# Editing a minibinder for a Brassica cretica protein

The target is a reverse transcriptase zinc-binding domain-containing protein from Brassica cretica, possibly just one domain of it. The binder is a 64-residue minibinder.

Target sequence: MLARSAPGEKYCTGEVYRYLRGDGEKVDWSAAIWTSRSIPRQSFHAWLVVQNRIPTRDRMIGWGIQVPPLCLLCNVNDESRDHLYWDCNYTSDLWSIVAGRCRITPERRWENTLHQMITLPPPTSTHSLILLGWQATLYWIWNERNGRLHSNQFRSIDSLFSIIDHQVRNKIQSFREANPRRSSKMMQLWFR

Starting binder: MKTNEELKEENPEDLKEYYKELMRESGVPEAEFTFEDFLDYLYGNSFEDFYQEFLYQKRKREAQ

Predicted complex (target, then binder):
Amino acid sequence: MLARSAPGEKYCTGEVYRYLRGDGEKVDWSAAIWTSRSIPRQSFHAWLVVQNRIPTRDRMIGWGIQVPPLCLLCNVNDESRDHLYWDCNYTSDLWSIVAGRCRITPERRWENTLHQMITLPPPTSTHSLILLGWQATLYWIWNERNGRLHSNQFRSIDSLFSIIDHQVRNKIQSFREANPRRSSKMMQLWFR
Amino acid sequence: MKTNEELKEENPEDLKEYYKELMRESGVPEAEFTFEDFLDYLYGNSFEDFYQEFLYQKRKREAQ
């Protein structure tokens, strides 16, 4: 038998709402998105991706817009959030390279990768690098997809990785004076 | 390709409304992700496709 709460059901707050949304999330994933060592536009992109709010072709078709369904990166399967991250062989190959530099085993499915990011094991000194690399990969995949769609411009996986590598190294350098030990550790991990 | 200033001039109030809506939903302070950051994101990532997302969400909300 369930007893009813007093008026003002204040105990049903944000944590309950996330649970009741049915996404299975029992941990606040926002901590994997909004960190002091992230690049803001890439954190914003990651926030949209987690909520499935980027305008992938599957979503645009559901809005009634006439667009081809096919993924522009692989040309094999239809585009969706879960395909872009990481059922697609093009994107899976890129993430595998980045994950290797971060010294983690890449997950193939979006849900598994999100779970991995919110449950990163100690030491916490590696978390900034892993989250930075992950968010950069999410962003530059979307950027490449849009370049193909709207500008007919194509980059190789190696070119995208070069962009990600430069961004990661530049970000690590940006906090060297404030935290030289962490900056050095992250750079050592990235290059090993 | 249109500049960020040209994009601002085409839909200034709609873009501000969209940004404010997203920031309310995210809970992120505007000091951490500004309207200029949002415009830079859109410019690099297919502004028109995101504008369709905004229109869809707006119509969905108005239909309730």

The site is mostly helical. The binder's first two helices and the loop between them meet a largely aromatic patch formed by target W34, F44, W47, L48 and Y139. Its next loop and third helix lie against target I54, P55, W63, W142 and H150, among the positive charges of target R53, R59 and R145.

All structures and binding effects described here are computed predictions, not measurements.

## 1. F50M

Binder F50, in helix 3, rests against target L48, I54, P55 and W142. Swapping it for methionine is expected to leave affinity about the same. M50 touches only P55, but a flexible hydrophobic chain seems an adequate substitute for the ring. The starting design remains the running best.

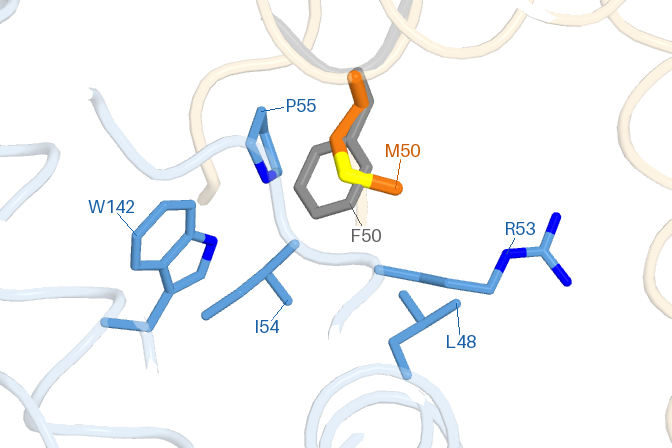
F50M, with the old side chain in gray, the new one in orange, and target L48, R53, I54, P55 and W142 in blue. Dashes in these pictures mark polar contacts in a single prediction; the text goes by what most predictions agree on, which may be fewer bonds.

## 2. L22F and D49N

Binder L22, in helix 1, touches target F44 and W47. Binder D49, in helix 3, lies against target P55 and M60, forms a salt bridge with R145 and hydrogen-bonds to H150.

Together, the edits are expected to reduce affinity. F22 adds contact with target W34, but N49 loses both polar interactions, and the backbone hydrogen bond from binder G44 to target N143 disappears. Removing the charge is a plausible cause, though neither edit is tested alone.

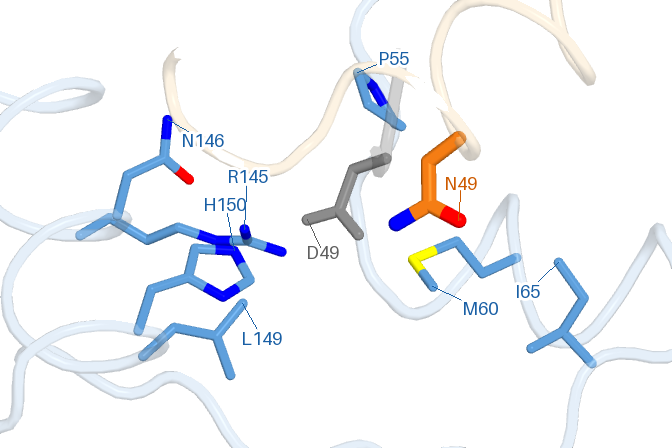
D49N beside target P55, M60, R145 and H150.

## 3. E5K and N11H

Binder E5 and N11 sit in helix 1, without stable contact with the target. This variant is expected to have little effect on affinity. The new side chains also stay out of the interface, which probably explains why even a charge reversal is tolerated.

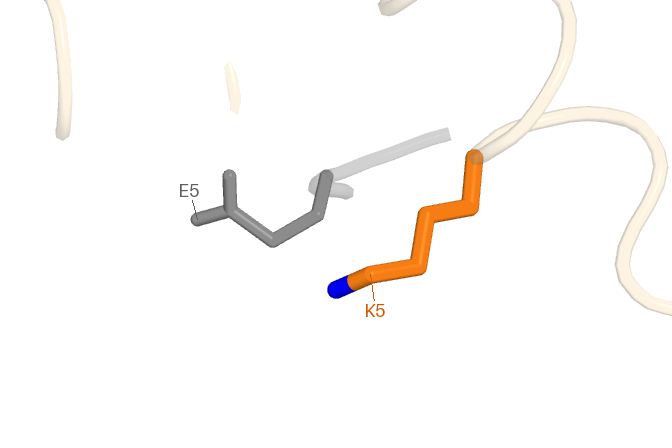
E5K, with the old binder overlaid on the new pose and no target residue near enough to draw.

## 4. E25D and E53R

Both binder glutamates form salt bridges with target R53. E25, in helix 1, also touches target W47, while E53, in helix 3, pairs with target R59 and touches W63.

The combination is expected to reduce affinity. The shorter D25 keeps its salt bridge. The binder's new arginine hydrogen-bonds to the backbone of target R53, but brings positive charge close to target R53 and R59. Repulsion is the likely problem, although E25D may contribute.

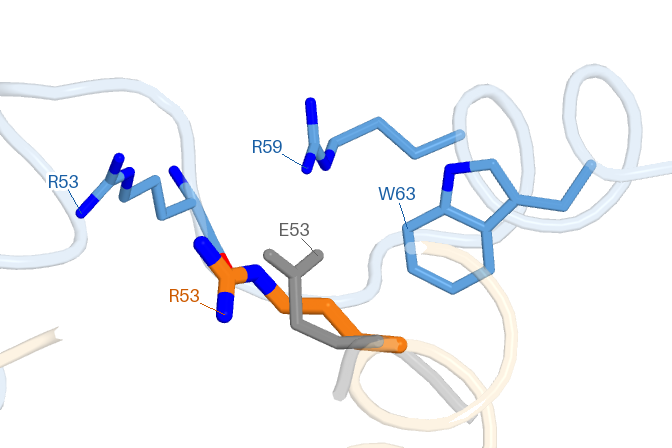
Binder edit E53R with target R53, R59 and W63.

## 5. Y41G

Binder Y41, in helix 2, nestles among target F44, H45, L48 and Y139 and hydrogen-bonds to H45. Glycine here is expected to reduce affinity sharply. All those contacts vanish, as does the bond from binder G44 to target N143. The tyrosine probably anchors this helix, which glycine may also loosen.

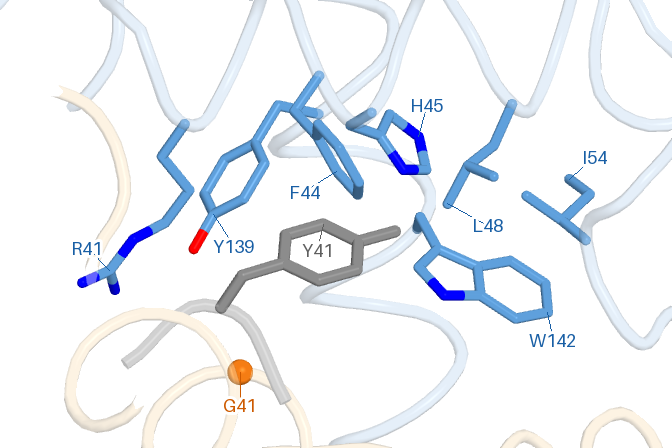
Y41G among target F44, H45, L48 and Y139.

## 6. F33Y and F50P

Binder F33, in the loop after helix 1, touches target P40 and F44, while binder F50 covers the hydrophobic patch around target P55. These edits are expected to reduce affinity greatly, and the binder can no longer be placed reliably. Proline could disrupt helix 3, but its effect cannot be separated from that of the added hydroxyl at 33.

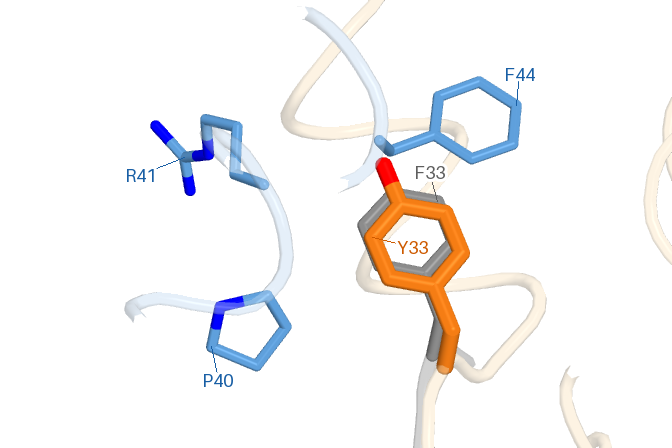
F33Y near target P40, R41 and F44.

## 7. F33L and Y41S

This variant replaces two binder rings that share target F44: F33, which also meets target P40, and Y41, which bonds to target H45. It is expected to reduce affinity.

L33 preserves the old contacts, whereas S41 touches only target R41. The binder shifts, rearranging the hydrogen bonds made by its residues 44 to 46. As with glycine, lost bulk at 41 is the likelier cause.

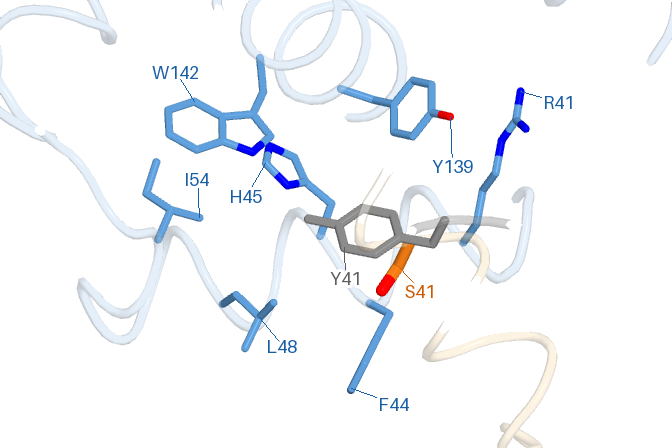
Y41S with target R41, F44, H45, L48 and Y139.

## 8. F50S

Serine replaces the binder ring that contacts target L48, I54, P55 and W142. On its own, this edit is expected to reduce affinity steeply. S50 finds no lasting partner, the binder moves, and binder D49 and Q52 lose packing contacts. Since methionine is tolerated, the position appears to need hydrophobic bulk to seat helix 3.

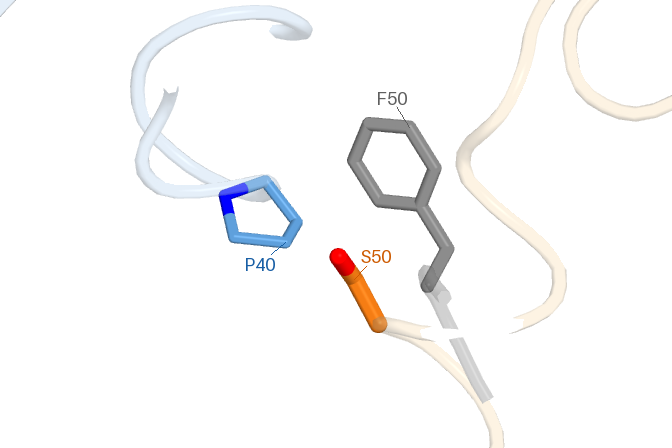
F50S and target P40, with the old binder overlaid on the new pose.

## 9. E32L and F50D

Binder loop residue E32 only grazes target P40, while binder F50 lies against target L48, I54, P55 and W142. The pair of edits is expected to reduce affinity by a wide margin, and no dependable binding geometry emerges. Burying an aspartate's charge on that nonpolar surface would probably be costly, though E32L is not tested separately.

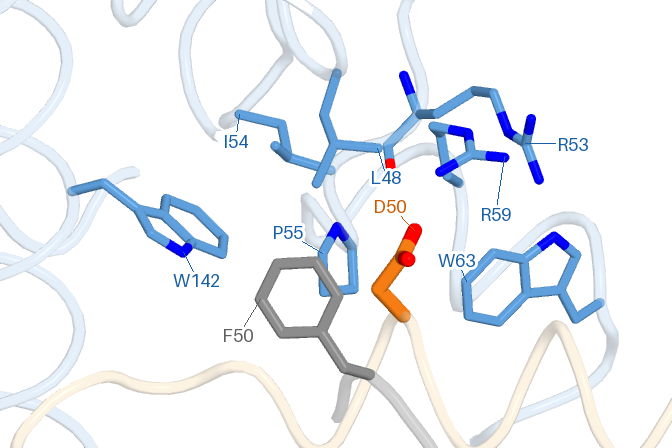
F50D overlaid on the earlier design's pose, with target L48, I54, P55 and W142.

## 10. F33E and D49Y

Binder F33 leans on target P40 and F44, and binder D49 makes polar bonds to target R145 and H150. Changing both is expected to reduce affinity severely. The pose is too uncertain to read contacts from. Either edit could be responsible, as one puts a charge at a hydrophobic contact and the other removes a salt bridge partner.

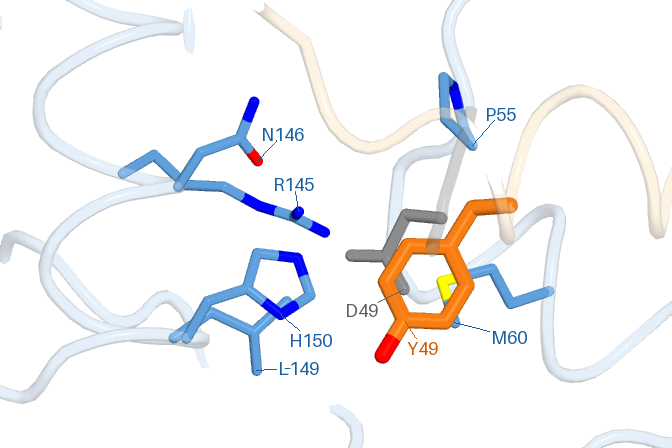
D49Y alongside target P55, M60, R145 and H150.

## 11. M1I and F50R

The binder's first residue, M1, has no regular target partner, whereas its F50 sits on the patch between target L48 and W142. This variant is expected to reduce affinity greatly, and it yields no trustworthy pose. The arginine is the stronger suspect, since it offers size but brings a charge to a hydrophobic surface.

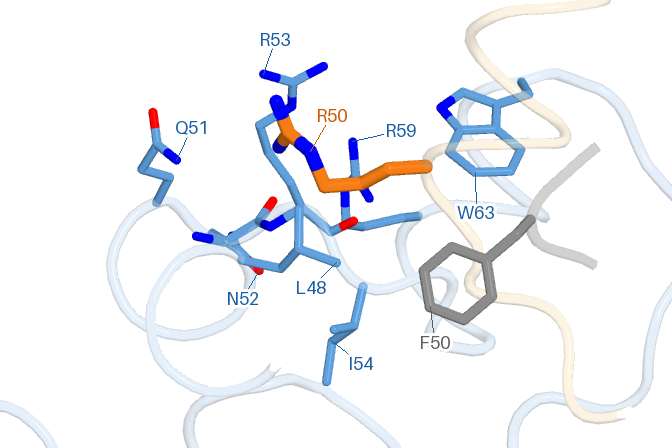
F50R overlaid on the earlier design's pose, near target L48, R53, I54 and R59.

## 12. L22R

Binder L22 lies against the rings of target F44 and W47. With arginine there, predicted affinity is essentially unchanged, so the starting design is still the running best. R22 keeps F44, loses W47 and comes near the like charge of target R53. Its long hydrocarbon stem may partly stand in for leucine.

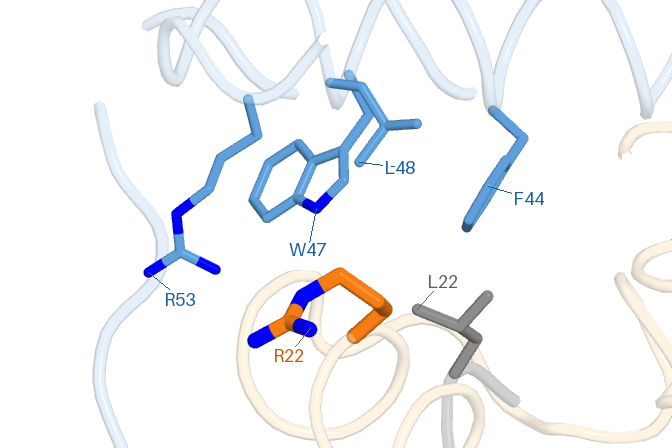
L22R with target F44, W47, L48 and R53.

## 13. S46G

Binder S46, in the loop before helix 3, touches target N146 and H150 and hydrogen-bonds to the latter. Removing its side chain is expected to enhance affinity, and this variant becomes the running best.

G46 only brushes those residues, but binder N45 gains a hydrogen bond to target N143 and a backbone hydrogen bond with W142. Meanwhile, binder L22 loses target F44, and binder E53 loses its salt bridge to target R53. Glycine's backbone freedom may let the loop settle well enough to outweigh those losses.

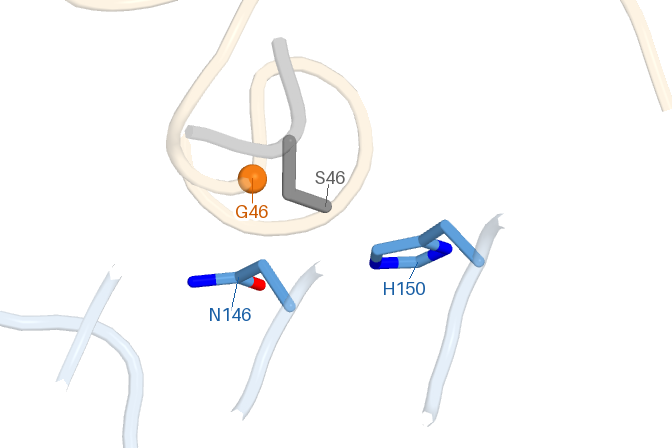
S46G next to target N146 and H150.

## 14. N45T and Q64W

Binder loop residue N45 now rests on target Y139 and W142, with hydrogen bonds to both and to N143. Q64, at the binder's end, makes no stable contact. Relative to the running best, these edits are expected to reduce affinity markedly.

T45 keeps the packing and makes backbone hydrogen bonds with target W142 and N146, but loses the bonds to Y139 and N143. W64 stays off the target, so the missing asparagine amide is the more likely explanation.

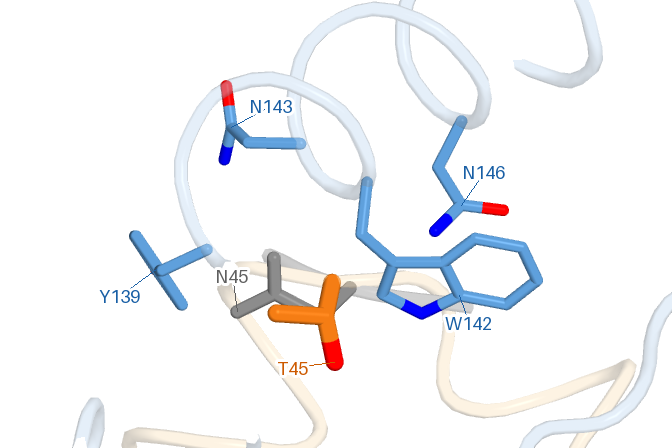
N45T among target Y139, W142, N143 and N146.

## 15. V28L and Y43M

Binder V28, in the loop after helix 1, touches target W34, while binder Y43, in helix 2, has no consistent target contact. The two edits are expected to enhance affinity, and both join S46G in the running best.

L28 reaches target F44 as well as W34. Binder L22 and M23 also pick up F44, and binder S26 picks up W34. Fuller coverage of these rings probably helps, although M43, still outside the interface, could act indirectly.

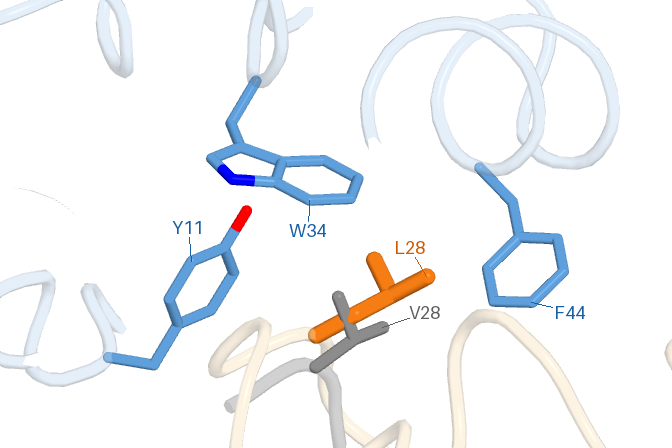
V28L with target Y11, W34 and F44.

## 16. P12I and F50M

Binder P12 lies in helix 1, off the interface, and binder F50 still meets target L48, I54, P55 and W142. This combination is expected to enhance affinity, and both edits enter the running best.

M50 touches target P55 and W142, while I12 makes no lasting contact. Binder Y41 gains target R41, and binder E53 gains target P55. The contacts do not clearly explain the result. F50M alone is about neutral in the starting design, so replacing proline may steady helix 1, or methionine may suit the edited binder better.

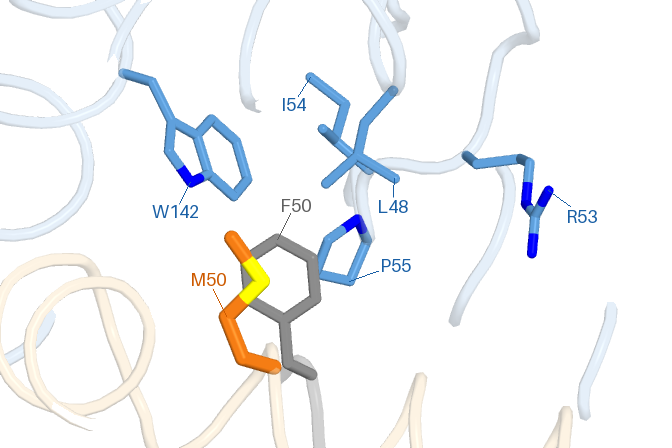
F50M beside target L48, I54, P55 and W142.

## 17. G44L

Binder G44, at the end of helix 2, makes a backbone hydrogen bond to target N143. Leucine here is expected to reduce affinity drastically, so the running best stands. The bond disappears, the binder shifts, and its M23 and L28 leave target F44. This turn may need a backbone shape that favors glycine, or may lack room for leucine.

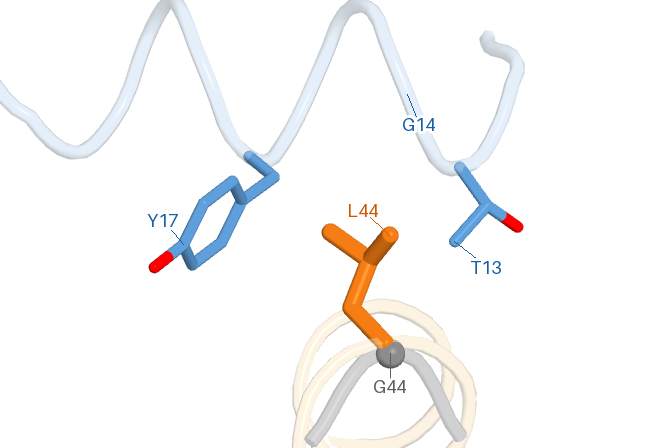
G44L with target T13, G14 and Y17, and the old binder overlaid on the new pose.

## The final design

The overall best is variant 16, carrying P12I, V28L, Y43M, S46G and F50M. Together, these edits are expected to enhance affinity greatly over the starting design.

Final binder: MKTNEELKEENIEDLKEYYKELMRESGLPEAEFTFEDFLDYLMGNGFEDMYQEFLYQKRKREAQ

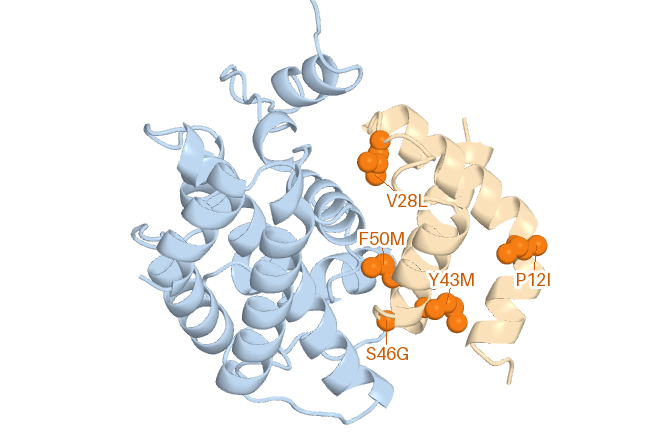
The final complex, with the target in pale blue, the binder in pale orange and side chains that differ from the start as orange spheres.

## What this target wants from a binder

The predictions favor two bulky anchors: tyrosine at binder position 41, against target F44, H45, L48 and Y139, and methionine or phenylalanine at binder position 50, against target P55 and W142. They argue against small residues at 41 and serine at 50. Proline and charged residues at 50 also fare badly, though only tested alongside other edits.

Between the anchors, the models prefer a binder turn of G44, N45 and G46, which hydrogen-bonds to target Y139, W142, N143 and N146. Keep the amide at 45 and avoid bulk at 44.

Around target W34, P40 and F44, the favored design offers hydrophobic side chains, including binder L28 and F33, while binder position 22 tolerates arginine. It also places acids at binder positions 25, 49 and 53, opposite target R53, R145 and R59 respectively. Paired edits suggest that removing the charge at 49 or reversing it at 53 lowers predicted affinity.